Mutating a nanobody against a RelE/StbE family toxin

Target, a type II toxin-antitoxin mRNA interferase from Candidatus Uhrbacteria: MDIVYQPMFLRRLKALTPTVQATVIAKVLLFADLKNHQTLGVHKLHGRLKDRYGFSVTPSIRIVFCYTTTKPREAHLLTVGPHDVYDT

Starting nanobody, numbered sequentially along the chain: QVQLQESGGGLVQAGDSLRLSCAASGRTYFINAMGWFRQAPGKEREFVAGIRRFSGRTHYADFVKGRFTISRDNVKNTVYLQMNSLKPEDTAVYYCAAGLTGYRINAEEGYDYWGQGTQVTVSS

In silico complex, binder last:
């Protein structure tokens, strides 16, 4: 599955420490293969994050993403960071 | 910052093969796609091939028609362009490029960092 970084995701990724950046990239590599989505805990978000999805990179760091309607389907990574990324 | 260094260009005869290399260094965690472009004298720079970091999906310009293959070494942060069955019209400066977003990897606008280029000259 193709991965696109949205501007906020890229900005927040750049602000993470090098060790956390490496962990994020390793998880995104796994995420690009749909067979890993259940193990990664990929789940639909609710409320103000309707039509969005999330998964954890570490116990404290999460990714929020959406799918496109294109073929092949893409995942657009919207943001990354601590728990409050789900609140925005 | 990402730095790109091309190598492997040179002078060859029609029908020959060349392999171009592009090594990426610096903040390479942010790279989402890498690609090759070329520019012949008096022409605009054109897309040749691209590869997505995470899916490994490859994209080629129509003129490639199976003659060129892009590949990536996951360990070395290096991409290659294997060019077979070279023709005089393949003569150009070949540029490596790296894109951060992964958007529009078949166009210049999808790429944020560029190498200095390597000359490929194909004589008849």

The site combines the target's N-terminal residues M1 to Y5, mostly strand, with a helical surface running from L10 to A32. The nanobody reaches it with all three CDRs. All structures and binding outcomes here are computer predictions, not measurements. Mutations are always in the binder, and each variant is compared with the baseline, the best design so far.

The first variant combines N32D and F54L. In CDR1, N32 hydrogen-bonds to the target's I3 backbone and rests against Y5, while F54 in CDR2 packs against target I3, Y5, I25, V28 and L29. The pair appears to impair predicted binding severely. No reliable pose emerges; aspartate's lack of a hydrogen-bond donor or leucine's smaller surface could be responsible.

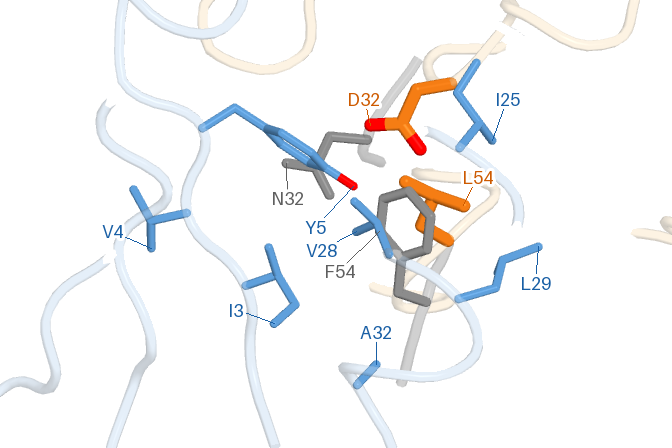
N32D and F54L near target I3, Y5 and I25, with old side chains gray, new ones orange and target residues blue. Here and below, any dashes link polar atoms that lie close in one sampled model; a bond that most other predictions lack is treated as absent in the text.

Next come Y29F and N32Y. Y29, in CDR1, lies against target A22 and I25, and N32 holds the I3 backbone. The way I see it, this is a large predicted loss. The complex cannot be placed confidently. Y29F removes only a hydroxyl, so I suspect a bulky ring at position 32 crowds the target's strand.

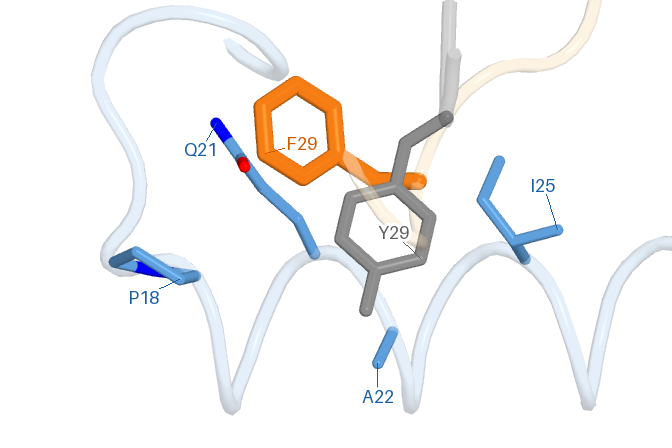
Y29F, overlaid on the earlier pose, near target A22 and I25.

Y29L changes the same tyrosine, alongside G102F in CDR3, where glycine grazes target I3 and V4. In the computational screen, binding is predicted to stay about level. L29 packs against target Q21, A22 and I25, suggesting a ring is unnecessary, while F102 only brushes V4. Binder T101 loses its backbone hydrogen bond to target Y5, and R52 gains one to the I3 backbone.

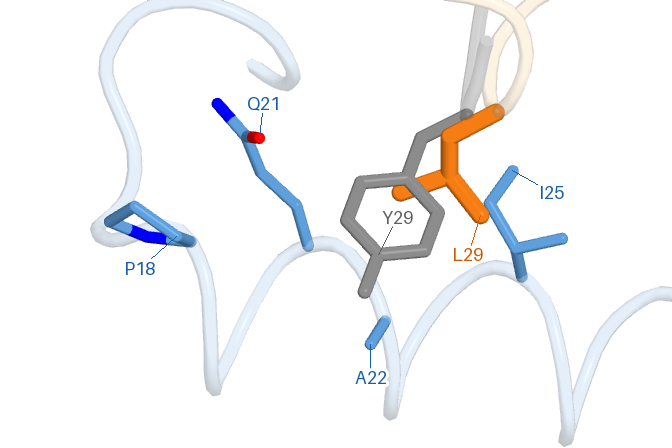
Y29L near target Q21, A22 and I25.

F30S replaces a CDR1 ring resting on target L10, L13, K14 and Q21, and L100E replaces a CDR3 leucine on L10. With both introduced, predicted affinity rises, and they enter the baseline. E100 keeps the L10 contact and forms a salt bridge with K14. S30 makes little contact, while binder Y29 now reaches L13 and K14. The charge pair and freed space may both help.

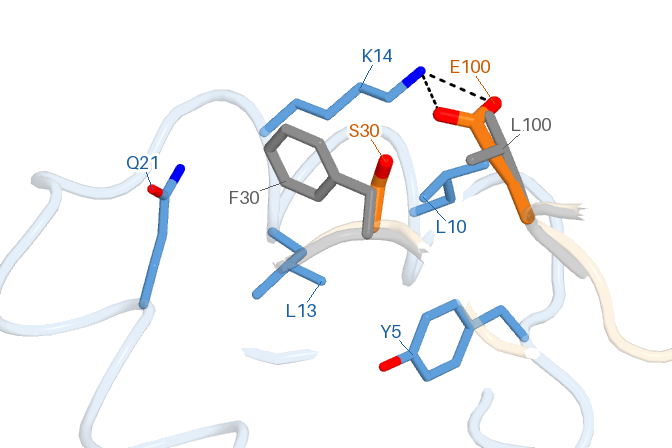
F30S and L100E near target L10, L13 and K14.

F54D and R57V alter two CDR2 residues, the ring on the target's hydrophobic patch and an arginine salt-bridged to target D2. They appear to weaken modelled binding sharply. No dependable pose results, plausibly because a carboxylate faces nonpolar side chains and valine cannot pair with D2.

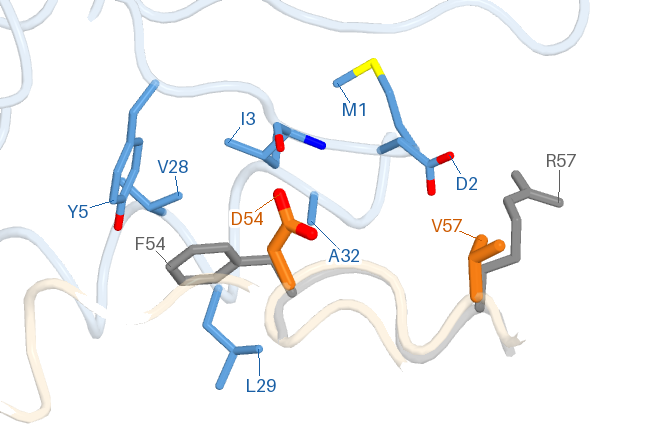
F54D and R57V, overlaid on the earlier pose, near target D2, I3 and V28.

Also in CDR2, R53F replaces an arginine skimming target I25 and L29, and S55H a serine hydrogen-bonded to D2. I read the prediction as a heavy loss. F53 finds no stable contact, H55 bonds to the target's M1 backbone instead of D2, and binder N32 stops packing on Y5. Histidine may be too large to sit as serine does.

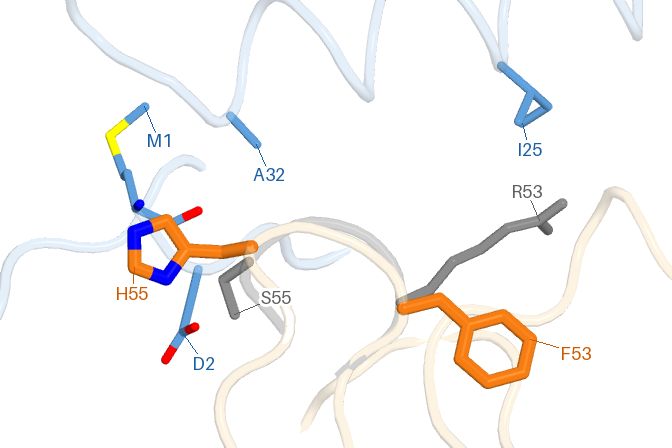
R53F and S55H near target M1, D2 and I25.

R52H and R57H replace both arginines that form salt bridges with target D2. The screen predicts much weaker binding. There is no trustworthy pose, probably because two shorter, mostly neutral histidines leave D2 without a charged partner.

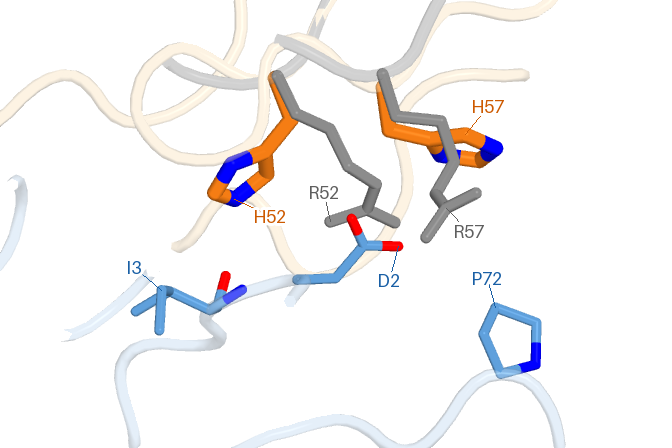
R52H and R57H, overlaid on the earlier pose, near target D2.

Y29I changes the tyrosine now touching target L13, K14 and Q21, and Y103L a CDR3 tyrosine with no consistent contact. With these in place, computed affinity rises, and both join the baseline. I29 packs against Q21 and I25, and L103 against target V4. Compact aliphatic side chains may fit these surfaces better, though neither mutation is tested alone.

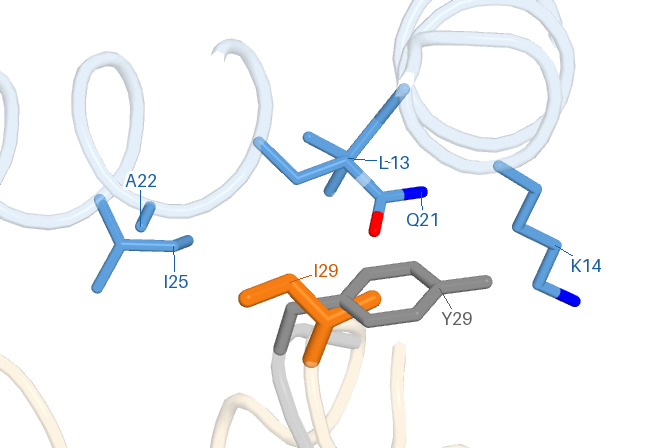
Y29I near target L13, K14, Q21 and I25.

F54I and S55T revisit the ring on the hydrophobic patch and the serine on target D2. They appear to have little effect on predicted binding. I54 keeps target I3, V28 and L29 but loses Y5 and I25, and T55 still bonds to D2. Preserving the hydrophobic and hydroxyl chemistry seems sufficient.

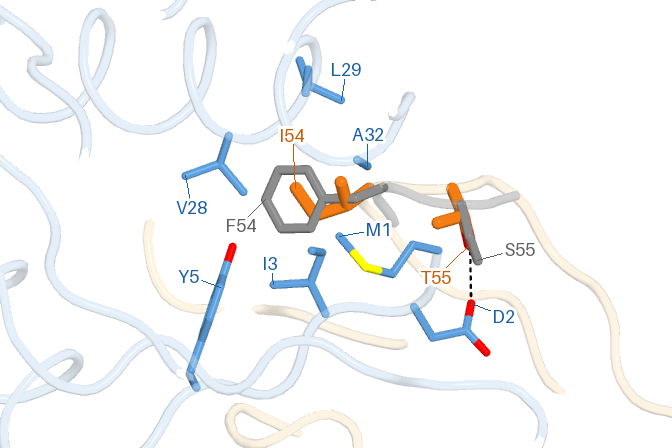
F54I and S55T near target D2, I3, V28 and L29.

S55T returns with N106E, pairing the D2-bound serine with a CDR3 position lacking steady contact. As I see it, this is a predicted non-event. T55 keeps its hydrogen bond and also touches target M1, while E106 finds no lasting partner for its charge.

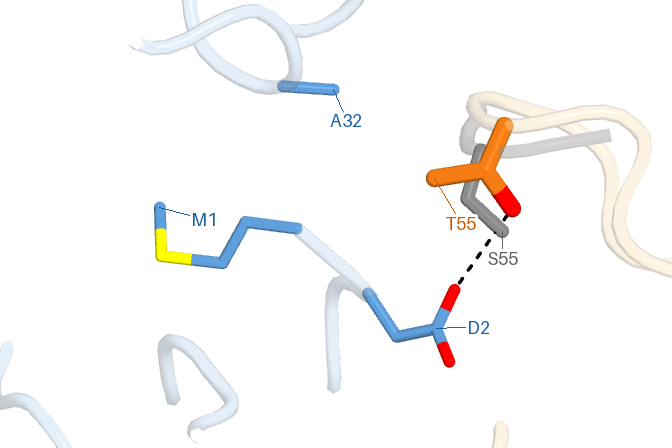
S55T near target M1 and D2.

R53F, at an arginine just grazing target I25, now accompanies F54L on the hydrophobic patch. The screen predicts weaker binding. F53 again makes no steady contact, and L54 keeps all the ring's partners except I25. Since isoleucine is tolerated at 54, R53F is my suspect, though its contacts do not explain why. Leucine's retained pose also points toward N32D in the first variant.

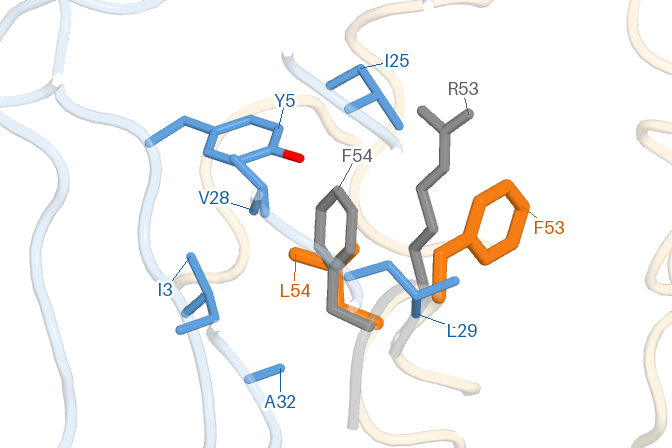
R53F and F54L near target I3, I25 and V28.

R27M changes a CDR1 arginine brushing target K14, and G102S the glycine beside target I3 and V4. With both introduced, modelled affinity falls steeply. Neither new residue holds a contact. Binder I29 gains L13 and a backbone hydrogen bond to Y5, while T101 loses its own. The loops may have shifted, but the G102F variant lost that bond without penalty, so the cause is uncertain.

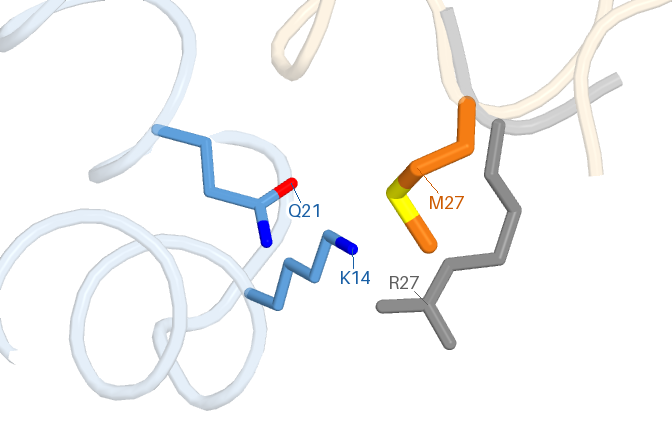
R27M near target K14 and Q21.

I29Y restores tyrosine where isoleucine meets target Q21 and I25, and G102D puts an acid beside I3 and V4. The pair appears to damage predicted binding badly. The pose becomes unreliable. Earlier baselines accommodate Y29, so a charge against the nonpolar strand residues is the likelier cause.

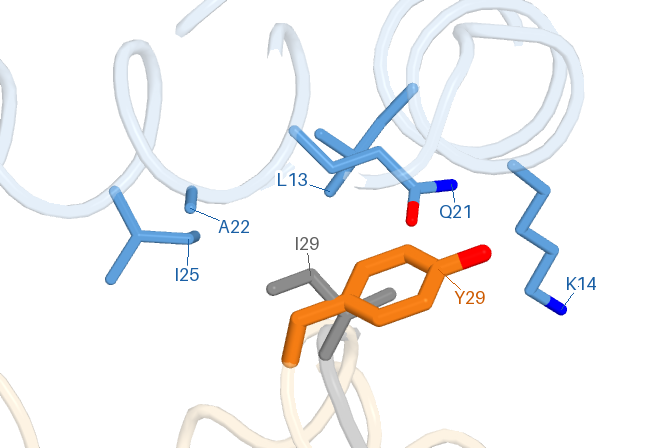
I29Y, overlaid on the earlier pose, near target Q21 and I25.

G102A adds a methyl at that glycine, and L103T replaces the leucine packed on target V4. To my eye, this is a predicted loss. A102 still only grazes the strand and T103 hardly reaches V4, although binder R53 now packs on I25. Threonine is probably too short and polar to cover the valine.

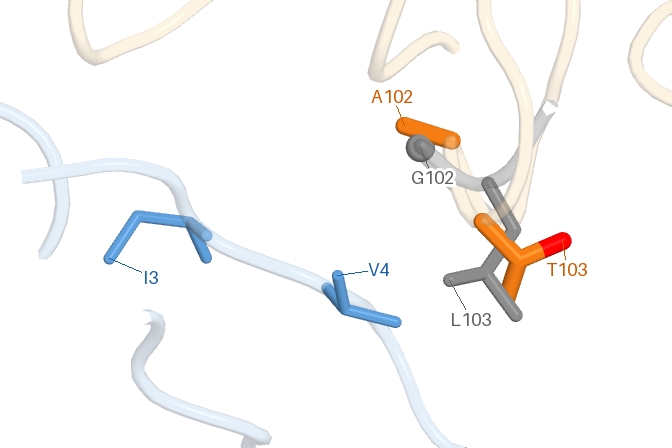
G102A and L103T near target I3 and V4.

N32F and L103I replace the residues on the target's I3 backbone and V4, respectively. The screen predicts far weaker binding. No confident pose forms, as with both earlier mutations at 32. Phenylalanine cannot supply the amide's hydrogen bond, which makes it the stronger suspect.

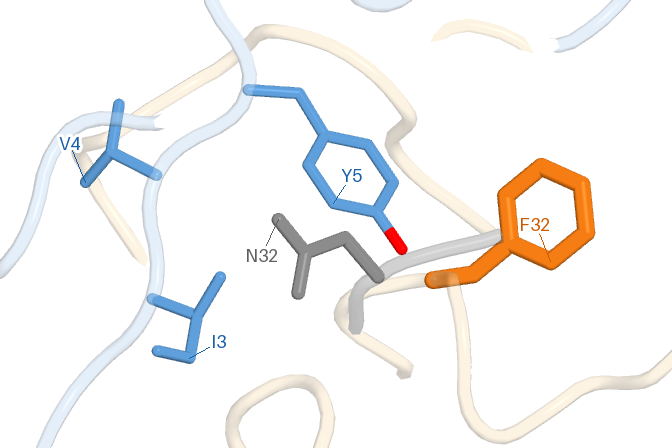
N32F, overlaid on the earlier pose, near target I3, V4 and Y5.

R52H changes one arginine paired with target D2, and L103M the leucine on V4. With these introduced, predicted affinity holds steady. H52 hydrogen-bonds to D2 and M103 still covers V4. One salt bridge seems dispensable while binder R57 remains.

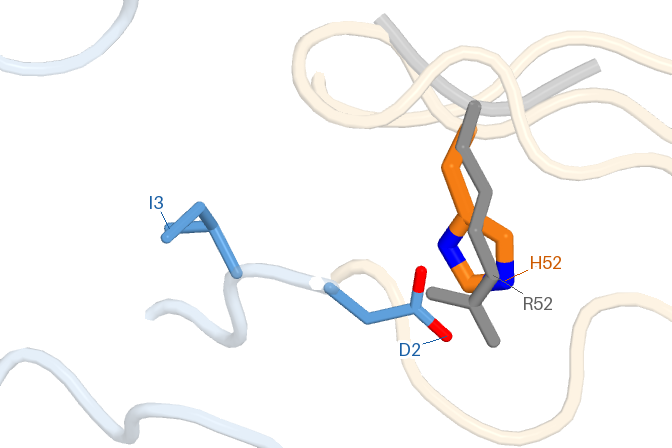
R52H near target D2 and I3.

I29L and F54I alter the residue on target Q21 and I25 and the ring on the hydrophobic patch. They appear to leave computed binding about unchanged. L29 touches Q21 and A22, and I54 again holds target I3, V28 and L29. Both sites seem to accept more than one hydrophobic shape.

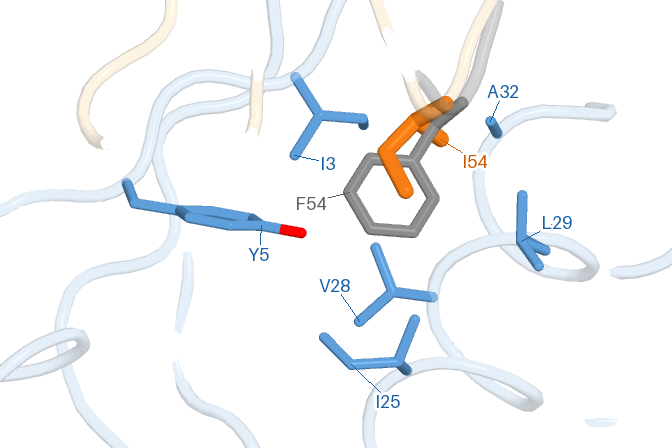
F54I near target I3, V28 and L29.

The best design carries Y29I, F30S, L100E and Y103L. It has a confidently modelled interface and is predicted to bind far better than the start.

Final nanobody: QVQLQESGGGLVQAGDSLRLSCAASGRTISINAMGWFRQAPGKEREFVAGIRRFSGRTHYADFVKGRFTISRDNVKNTVYLQMNSLKPEDTAVYYCAAGETGLRINAEEGYDYWGQGTQVTVSS

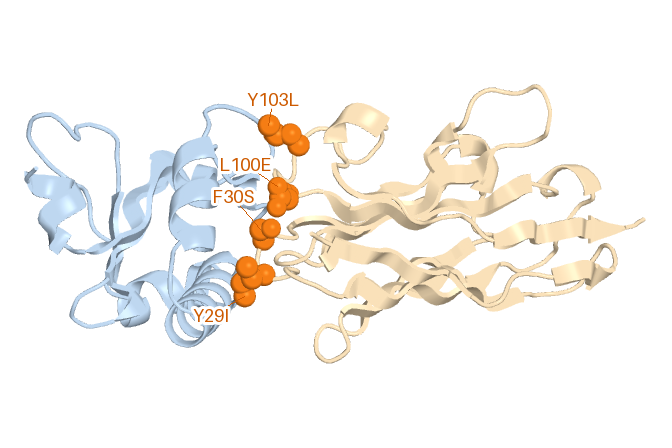
The final complex, with the target pale blue, the binder pale orange and mutated side chains as orange spheres.

The predictions favor a binder that follows the target's N-terminal strand, with N32 bonding to the I3 backbone, T101 pairing with the Y5 backbone, and leucine or methionine at 103 covering V4. Target D2 is best met by serine or threonine at 55 and arginines at 52 and 57, although histidine can serve at 52. On the helical surface, they favor phenylalanine or isoleucine at 54, isoleucine or leucine at 29, and a small residue at 30 together with E100 opposite target K14.

They argue against replacing N32, removing both arginines from D2, placing acids at 54 or 102, or using F53, H55 or T103. R27 and G102 are safest left alone despite their light contacts. Because every variant carries two mutations, each single-position preference remains an inference.